# An antibody interface with quinol monooxygenase YgiN

A tryptophan projects from one of the helices of quinol monooxygenase YgiN from *Microbacterium*, our target. The site around it combines helices, strands and a short loop, and the binder is an antibody Fv. None of these binders has been made or tested, and every structure and binding effect is a computed prediction.

Target sequence: MIRTILTFDVPLDRIDSILDAYEREDILQRSMDEAGGVAADISVATDGSGRVLVTALWPDEAAYQRWVDNPFRAESNGRLGELMNGVVGVGQTFRVMSGAEG

Starting antibody: VH: QVQLVQSGAEVKKPGASVKVSCKASGYTFTNRWMNWVRQATGQGLEWMGGMWVGTGETGYAQKFQGRVTMTTNTAISTAYMELSSLRSEDTAVYYCVRVDFGYGPDPDLQIIGPWGQGTLVTVSS VL: QSVLTQPPSASGTPGQRVTISCSGSSSNIGLFDVSWYQQLPGTAPKLLIYSNNRRPSGVPDRFSGSKSGTSASLAIGGLQSEDEADYYCAALDRSGTLSLVFGGGTRLTVL

Structure prediction before any mutation:
């Protein structure tokens, strides 16, 4: 399993618009459906900083590569990018070694 | 397919200005960071500045502050870089370069490219 | 002076493996992905590697990239005469206003 994360800082007055755009674009669910991903979510830091975390789980590198190559990714990034002008994220990729369910 | 096509070579005298165009196709022009990079003959790549096309916000390298202006015409998906008070050391190939960002569930955020084909600007007395 | 540090030259013979280093800082390679470009004389830079280790379609698998901490490396295996070119690393930098930073370039000679 591969875990991807993206963190970025958003002006506080823009957070609701950005979250609404993620929902309207349905990019998280669509990425899972079209690339065979496991799960994805978007979260906001509880400390009031405006930090946003986007995460996803992929069964393997091939599934993640299918999303990277998907035309809808480019189209949605284009539409989201207009709201995200000046906002730059930091991404990381992890191999999942162990886990548990609650 | 994503393409950046630049205007043709220019010959200028010292003290003049030059405006290079960069026409984009194959992506949503207003949603990317457009940048300009130059390269003098036999030298490395030098970032001049960039523009967030959607907001028009610009950032310029300190070396070019006051001499460079970056603009766009979004109706025709074209970016412009204007460099004023030209000197012989401004002789270089000028490139436009798109930077793409990901905002989905993917860490592949910074794709620098494609590049335009380059525009040679020669400054000679 | 370039913000990212590359050796000014490298060389190898056909069939060998050559590596080109790229050293940066916590404000660039430490935060952001590294890309690599090949530049043939008289042409625009061509993307070889993005996202540290990914190849765009059409780039041979003998080109590979890696990143560790604030440094990156491009490896060229099975060296061919056509690989003789200049190679640049690049990344974003956030030490001040967001910018692009480049290595000084490495001239690869195939002997």
């Amino acid at each position: 399993m591969i875990r991807t994360i993206l963190t970025f800082d958003v002006p506080l007055d823009r957070i609701d618009s950005i979250l609404d755009a993620y929902e309207r674009e349905d990019i998280l669910q669509r990425s899972m459906d079209e690339a065979g991903g496991v799960a994805a979510d978007i979260s906001v830091a509880t400390d009031g900083s405006g930090r946003v975390l986007v995460t996803a789980l992929w069964p393997d590198e091939a599934a993640y590569q299918r999303w990277v190559d998907n035309p809808f990714r480019a189209e949605s990034n284009g539409r989201l990018g207009e709201l995200m002008n000046g906002v730059v994220g930091v991404g990381q990729t992890f191999r999942v070694m162990s886990g548990a369910e609650g | 397919q994503v393409q950046l096509v630049q205007s043709g070579a220019e010959v200028k005298k010292p003290g003049a200005s030059v405006k290079v165009s960069c026409k984009a196709s194959g992506y949503t022009f207003t949603n990317r960071w457009m940048n300009w990079v130059r390269q003098a003959t036999g030298q490395g790549l030098e970032w001049m500045g960039g523009m967030w096309v959607g907001t028009g916000e610009t950032g310029y390298a300190q070396k070019f502050q006051g001499r460079v202006t970056m603009t766009t015409n979004t109706a025709i998906s074209t970016a412009y870089m204007e460099l004023s008070s030209l000197r012989s050391e401004d002789t270089a190939v000028y490139y436009c370069v798109r930077v793409d960002f990901g905002y989905g569930p993917d860490p592949d955020l910074q794709i620098i490219g494609p590049w335009g084909q380059g525009t040679l600007v020669t400054v000679s007395s | 002076q370039s913000v990212l540090t590359q050796p000014p030259s490298a060389s190898g013979t056909p069939g060998q493996r050559v590596t080109i280093s790229c050293s940066g800082s916590s404000s660039n390679i430490g935060l952001f992905d590294v890309s690599w470009y090949q530049q043939l004389p008289g042409t625009a830079p061509k993307l070889l590697i993005y996202s540290n280790n990914r190849r765009p379609s059409g780039v041979p698998d003998r080109f590979s990239g890696s990143k560790s901490g604030t440094s990156a490396s491009l490896a060229i295996g099975g060296l061919q005469s056509e690989d003789e070119a200049d190679y640049y690393c690049a990344a974003l930098d956030r030490s001040g206003t967001l910018s692009l930073v480049f290595g000084g370039g490495t001239r690869l000679t195939v002997l």

HC and LC mark the antibody's heavy and light chains, each numbered sequentially. Each round mutates the parent sequence, the best design so far, and is compared with it.

## Around the target's Asn85 loop

Round 1. What happens when CDR-H3 exchanges a ring for a branched side chain in HC Tyr103Leu?

Result: The mutation is predicted to be tolerated, and the parent stays. Leucine still packs against target Leu80 and Met84 but loses tyrosine's hydrogen bonds to Tyr22, Asn77 and Val87. HC Gly104 picks up a backbone bond to target Tyr22, which may compensate.

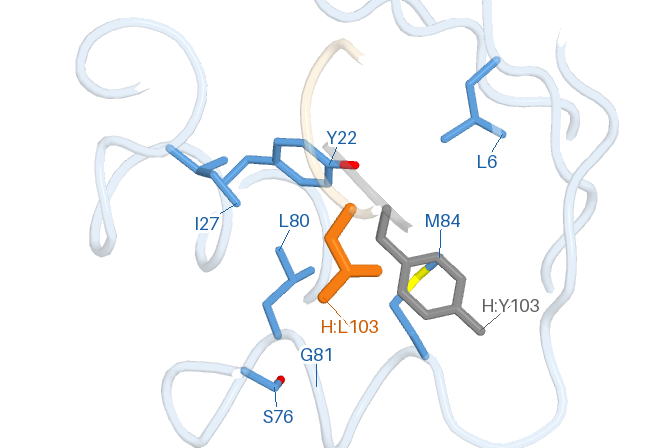
HC Tyr103Leu near target Leu80 and Met84, with the old side chain gray, the new one orange and target residues blue. Throughout, dashed lines are the polar contacts of just the one model drawn; the discussion ignores those that don't recur across predictions.

Round 2. How does a positive charge fare in CDR-L3, with LC Leu98Arg?

Result: Predicted binding is weaker. Leucine rests against target Val88, a nonpolar partner that probably suits a charge poorly. The mutant's placement is too uncertain to confirm this.

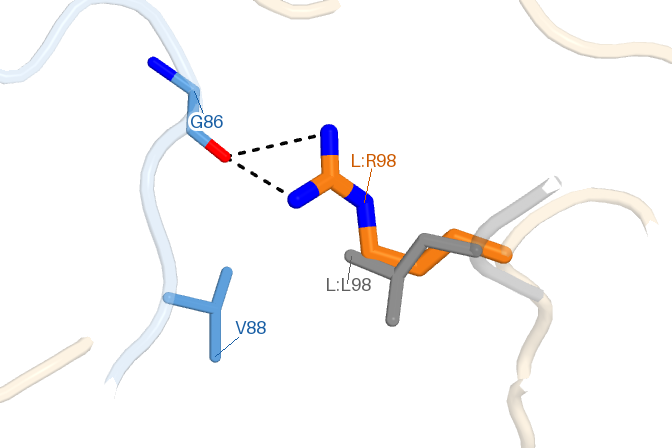
LC Leu98Arg beside target Gly86 and Val88.

Round 3. What about adding acids, HC Trp52Glu in CDR-H2 and LC Tyr50Asp in the framework?

Result: The pair is predicted to be severely damaging. The tryptophan covers target Asn85, Gly86 and Val88, whereas the tyrosine only grazes Gln65 and Val68. Losing the tryptophan seems the likelier cause, but the mutations come together and yield no reliable binding arrangement.

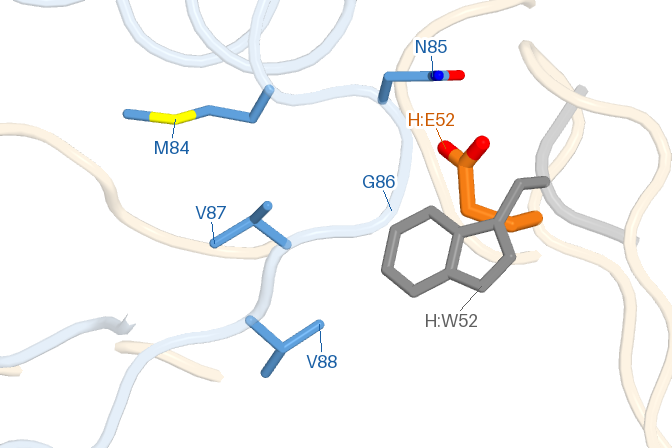
HC Trp52Glu at the target stretch from Met84 to Val88.

## The helices flanking the site

Round 4. What follows from making polar positions hydrophobic, with HC Asn31Ile in CDR-H1 and LC Arg54Phe in CDR-L2?

Result: This variant is expected to be a weaker binder. Isoleucine keeps the packing on target Gly78, Gly81 and Glu82 but cannot hydrogen-bond to the Gly78 backbone. Phenylalanine gives up a salt bridge to target Glu61 and a hydrogen bond to Gln65. Either polar loss could matter.

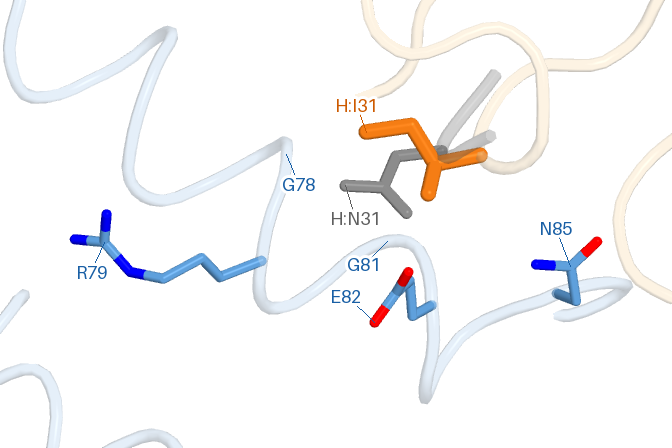
HC Asn31Ile against target Gly78, Gly81 and Glu82.

Round 5. How do the large aromatics of HC Asn31Phe and LC Leu98Trp fare?

Result: The predicted effect is negative. Phenylalanine lies against target Gly78, Arg79 and Glu82, again without the hydrogen bond. Tryptophan reaches only target Val88, as leucine does, so its bulk finds no new partner.

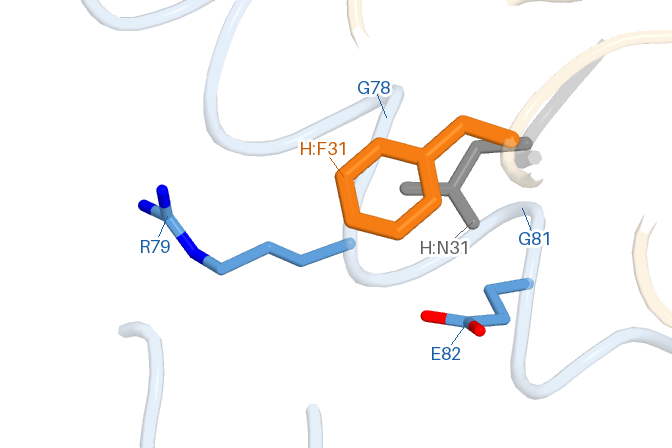
HC Asn31Phe beside target Gly78, Arg79 and Glu82.

## CDR-H3 and its surroundings

Round 6. What if HC Gly54Asn adds a side chain to CDR-H2 while HC Tyr103Phe removes a hydroxyl?

Result: Predicted binding weakens. Asparagine loses glycine's backbone hydrogen bond to target Asn85. Phenylalanine keeps the packing and backbone bonds at 103 but loses the bond to target Val87. Since leucine is tolerated without that bond, HC 54 is the likelier culprit.

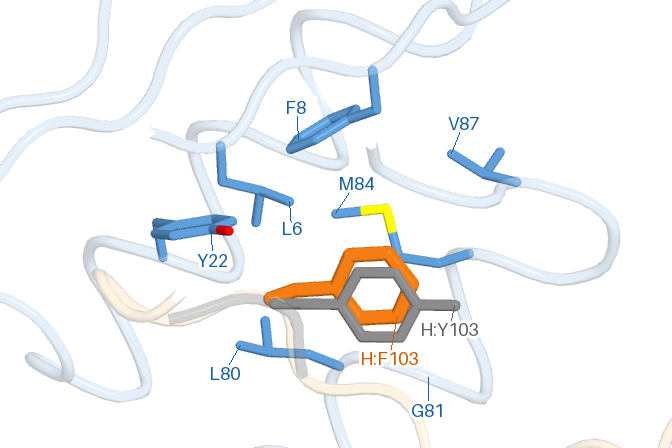
HC Tyr103Phe among target Tyr22, Leu80, Met84 and Val87.

Round 7. What comes of pairing HC Arg32Ser in CDR-H1 with HC Tyr103Pro?

Result: Predicted binding is far weaker, and the complex cannot be modelled with confidence. The arginine only skims target Ala74, Asn77 and Gly78. Proline has no backbone NH and a short reach, so it may disrupt both the bonding and the packing at 103, though its share is unproven.

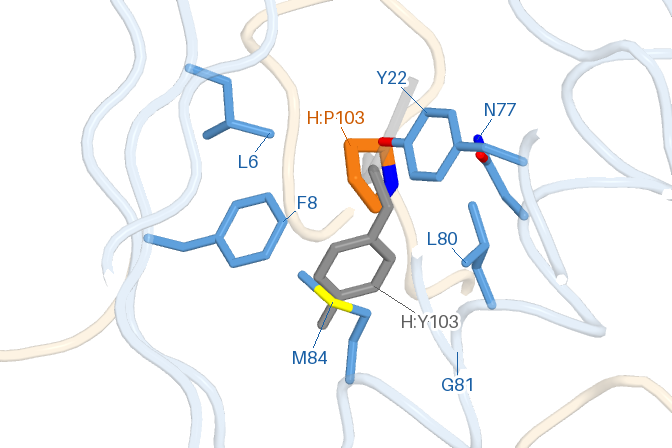
HC Tyr103Pro near target Tyr22, Asn77, Leu80 and Met84.

Round 8. How does CDR-H3 respond to HC Gly104Asn with HC Pro105Leu?

Result: The pair is predicted to be advantageous and becomes the parent sequence. Where glycine makes only glancing contact, asparagine packs against target Ile27, Asn77 and Leu80. Its side chain hydrogen-bonds to target Ser76 and the Arg73 backbone, and its own backbone bonds to Trp67.

Leucine gives up proline's backbone bond to target Thr4 but lies among the hydrophobic Leu28, Val54 and Trp67. Nearby, HC Phe101 gains a backbone bond to target Asn77, while HC Asp106 lets go of Trp67 and Tyr64. Better filling of the site with matching chemistry plausibly explains the gain, which belongs to the pair.

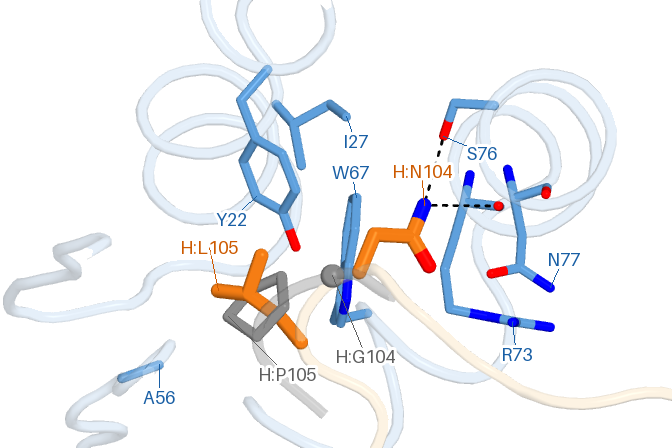
HC Gly104Asn and HC Pro105Leu among target Ile27, Trp67, Arg73, Ser76 and Asn77.

Round 9. What if proline returns, as HC Leu105Pro, alongside HC Gly102Asp?

Result: The predicted effect is strongly negative. Aspartate forms a salt bridge with target Arg73, but HC Asp106 stops packing against that arginine. Proline loses target Leu28 and Val54 and takes over the backbone bond to Trp67 from HC Asn104. The new salt bridge apparently cannot pay for this rearrangement.

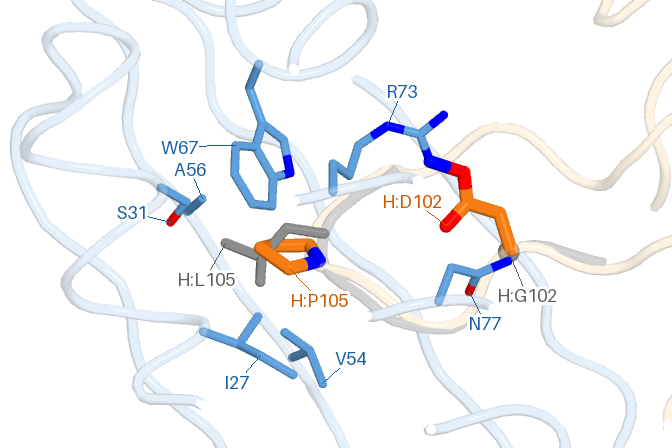
HC Leu105Pro and HC Gly102Asp near target Ile27, Ser31, Trp67 and Arg73.

## The rim of the interface

Round 10. What does removing a charge from CDR-L3 do, in LC Arg94Leu?

Result: Predicted binding is stronger, and the mutation joins the parent sequence. Arginine only brushes target Val90, and leucine makes no lasting contact. LC Leu98 gains packing on target Val88, while HC Trp52 loses it and HC Tyr103 leaves Gly81. These shifts do not clearly explain the gain.

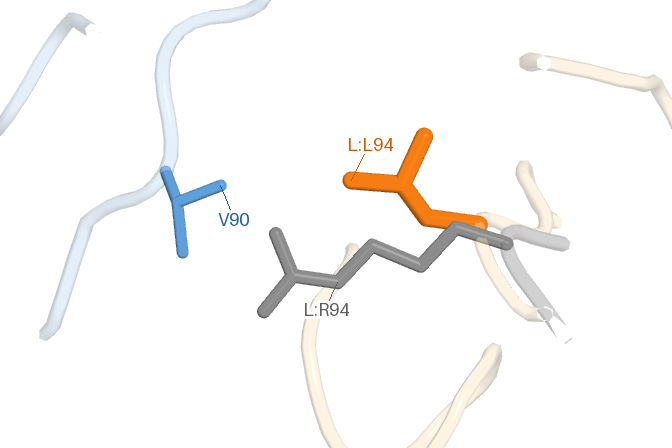
LC Arg94Leu near target Val90.

Round 11. How does an amide compare with an aromatic ring in HC Trp52Gln?

Result: The mutant is expected to be a much weaker binder. Tryptophan now spans target Asn85, Gly86 and Val87, whereas glutamine touches only Gly86. HC Thr30 and Gly54 also lose their backbone bonds to target Asn85, suggesting that the ring helps hold its neighbours in place.

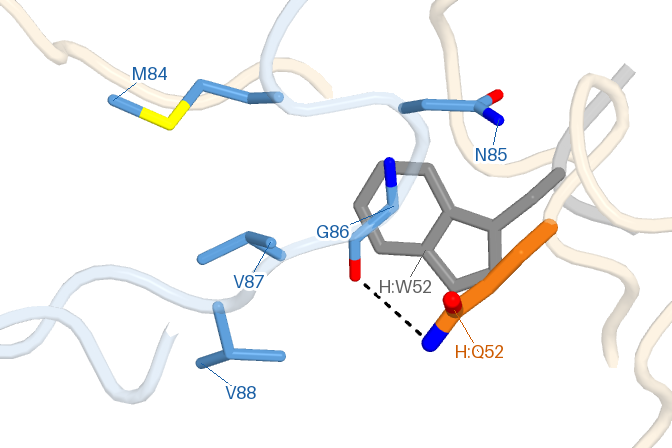
HC Trp52Gln beside target Asn85, Gly86 and Val87.

Round 12. What about a different hydrogen-bond donor, with HC Asn31His?

Result: The change is predicted to be damaging. Histidine keeps the bond to the target's Gly78 backbone and the packing on Gly81 and Glu82, so the contacts leave the loss unexplained.

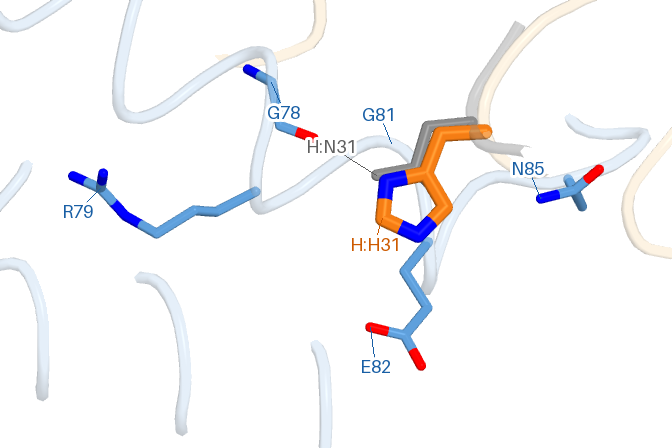
HC Asn31His against target Gly78, Gly81 and Glu82.

Round 13. What is the effect of LC Arg54Leu?

Result: Predicted binding is weaker. In this parent, arginine hydrogen-bonds to target Gln65 and packs on Val68, while leucine holds neither. As with phenylalanine earlier, the position seems to miss a long, polar side chain.

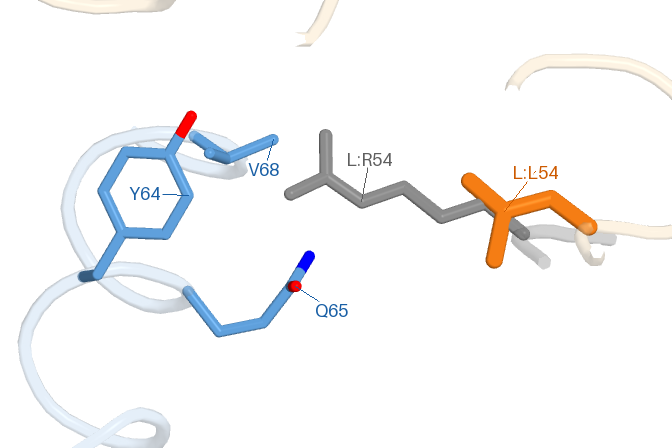
LC Arg54Leu near target Gln65 and Val68.

Round 14. How does HC Gly102Asn fare with LC Phe32Leu in CDR-L1?

Result: Together they have a negative predicted effect. Asparagine adds a hydrogen bond to target Arg73. Leucine, however, merely grazes target Gly89 and Val90, where phenylalanine packs on Val88 and Val90. The lost hydrophobic cover may outweigh the new bond.

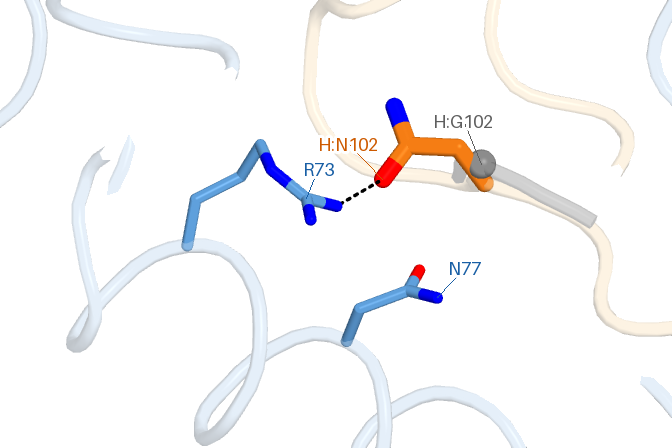
HC Gly102Asn beside target Arg73 and Asn77.

Round 15. What happens with a smaller hydrophobic residue, in HC Trp52Leu?

Result: This mutation is predicted to be highly damaging. Like glutamine, leucine reaches only target Gly86, and the same neighbouring bonds to Asn85 disappear. Polar and nonpolar replacements behave alike, which points to the ring's breadth and shape as what matters.

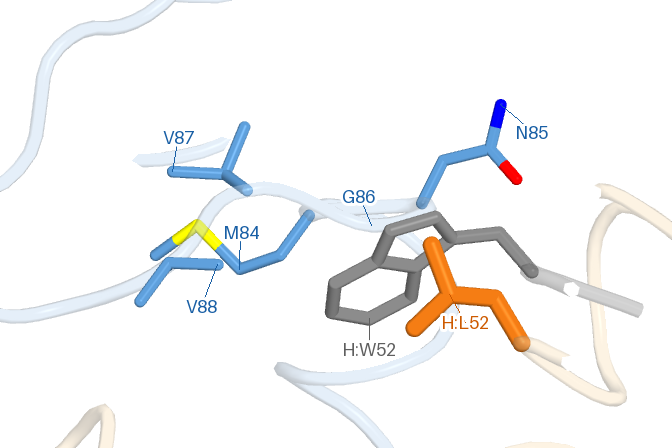
HC Trp52Leu beside target Asn85, Gly86 and Val87.

## The backbones of the heavy-chain loops

Round 16. What if HC Gly102Asn is paired instead with HC Asp108Tyr?

Result: Predicted binding is essentially unchanged, and the parent stays. Tyrosine trades a hydrogen bond to target Thr93 for packing on Tyr64 and Val68, while this time the asparagine hardly engages Arg73. HC Asn104 loses its backbone bond to target Trp67 as HC Leu105 gains one to Tyr22, so the changes may cancel.

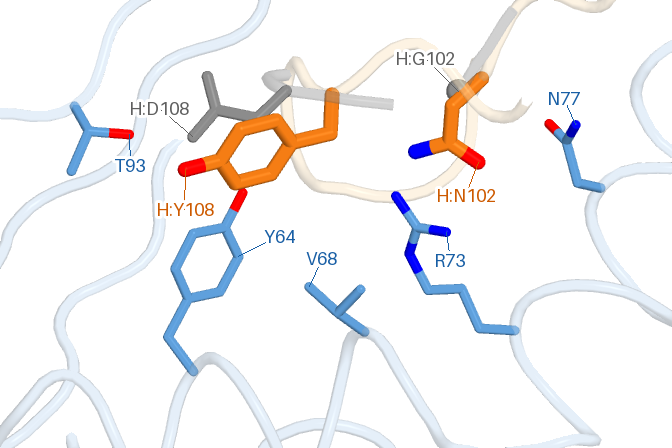
HC Asp108Tyr and HC Gly102Asn with target Tyr64, Val68, Arg73 and Thr93.

Round 17. What does a small side chain do in HC Gly54Ser?

Result: A weaker binder is expected. Serine keeps the backbone bond to target Asn85 and packs against that residue, but HC Thr55 loses its own contact there. Together with the asparagine variant, this suggests little room for a side chain.

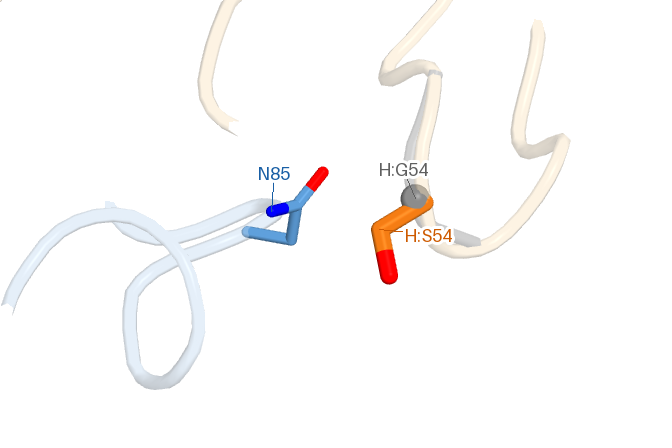
HC Gly54Ser beside target Asn85.

## What the target wants

The best design carries HC Gly104Asn, HC Pro105Leu and LC Arg94Leu. Its predicted binding is far stronger than that of the starting antibody, with moderate confidence in the modelled interface.

Final antibody: VH: QVQLVQSGAEVKKPGASVKVSCKASGYTFTNRWMNWVRQATGQGLEWMGGMWVGTGETGYAQKFQGRVTMTTNTAISTAYMELSSLRSEDTAVYYCVRVDFGYNLDPDLQIIGPWGQGTLVTVSS VL: QSVLTQPPSASGTPGQRVTISCSGSSSNIGLFDVSWYQQLPGTAPKLLIYSNNRRPSGVPDRFSGSKSGTSASLAIGGLQSEDEADYYCAALDLSGTLSLVFGGGTRLTVL

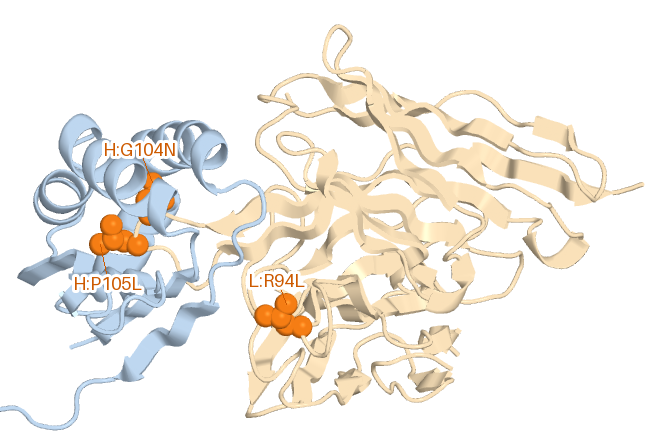
The final complex, with the target pale blue, the binder pale orange and side chains that differ from the start as orange spheres.

In CDR-H3, the predictions favor a hydrogen-bonding asparagine at HC 104, near target Arg73 and Ser76, paired with leucine at HC 105 against Leu28, Val54 and Trp67. HC 103 can offer tyrosine or leucine to target Leu80 and Met84, and HC Asp106 supplies a salt bridge to Arg73.

Along the target's Asn85 loop, they favor a broad tryptophan at HC 52, glycine at HC 54, and hydrophobic cover of Val88 from LC Phe32 and Leu98. At the edges they prefer asparagine at HC 31, arginine at LC 54 and, for unclear reasons, leucine over arginine at LC 94.

The predictions argue against shrinking HC Trp52, enlarging HC Asn31 or Gly54, charging LC 98 or making LC 54 hydrophobic. Proline at HC 103, or restored at HC 105, is also suspect, although each is tried only alongside another mutation.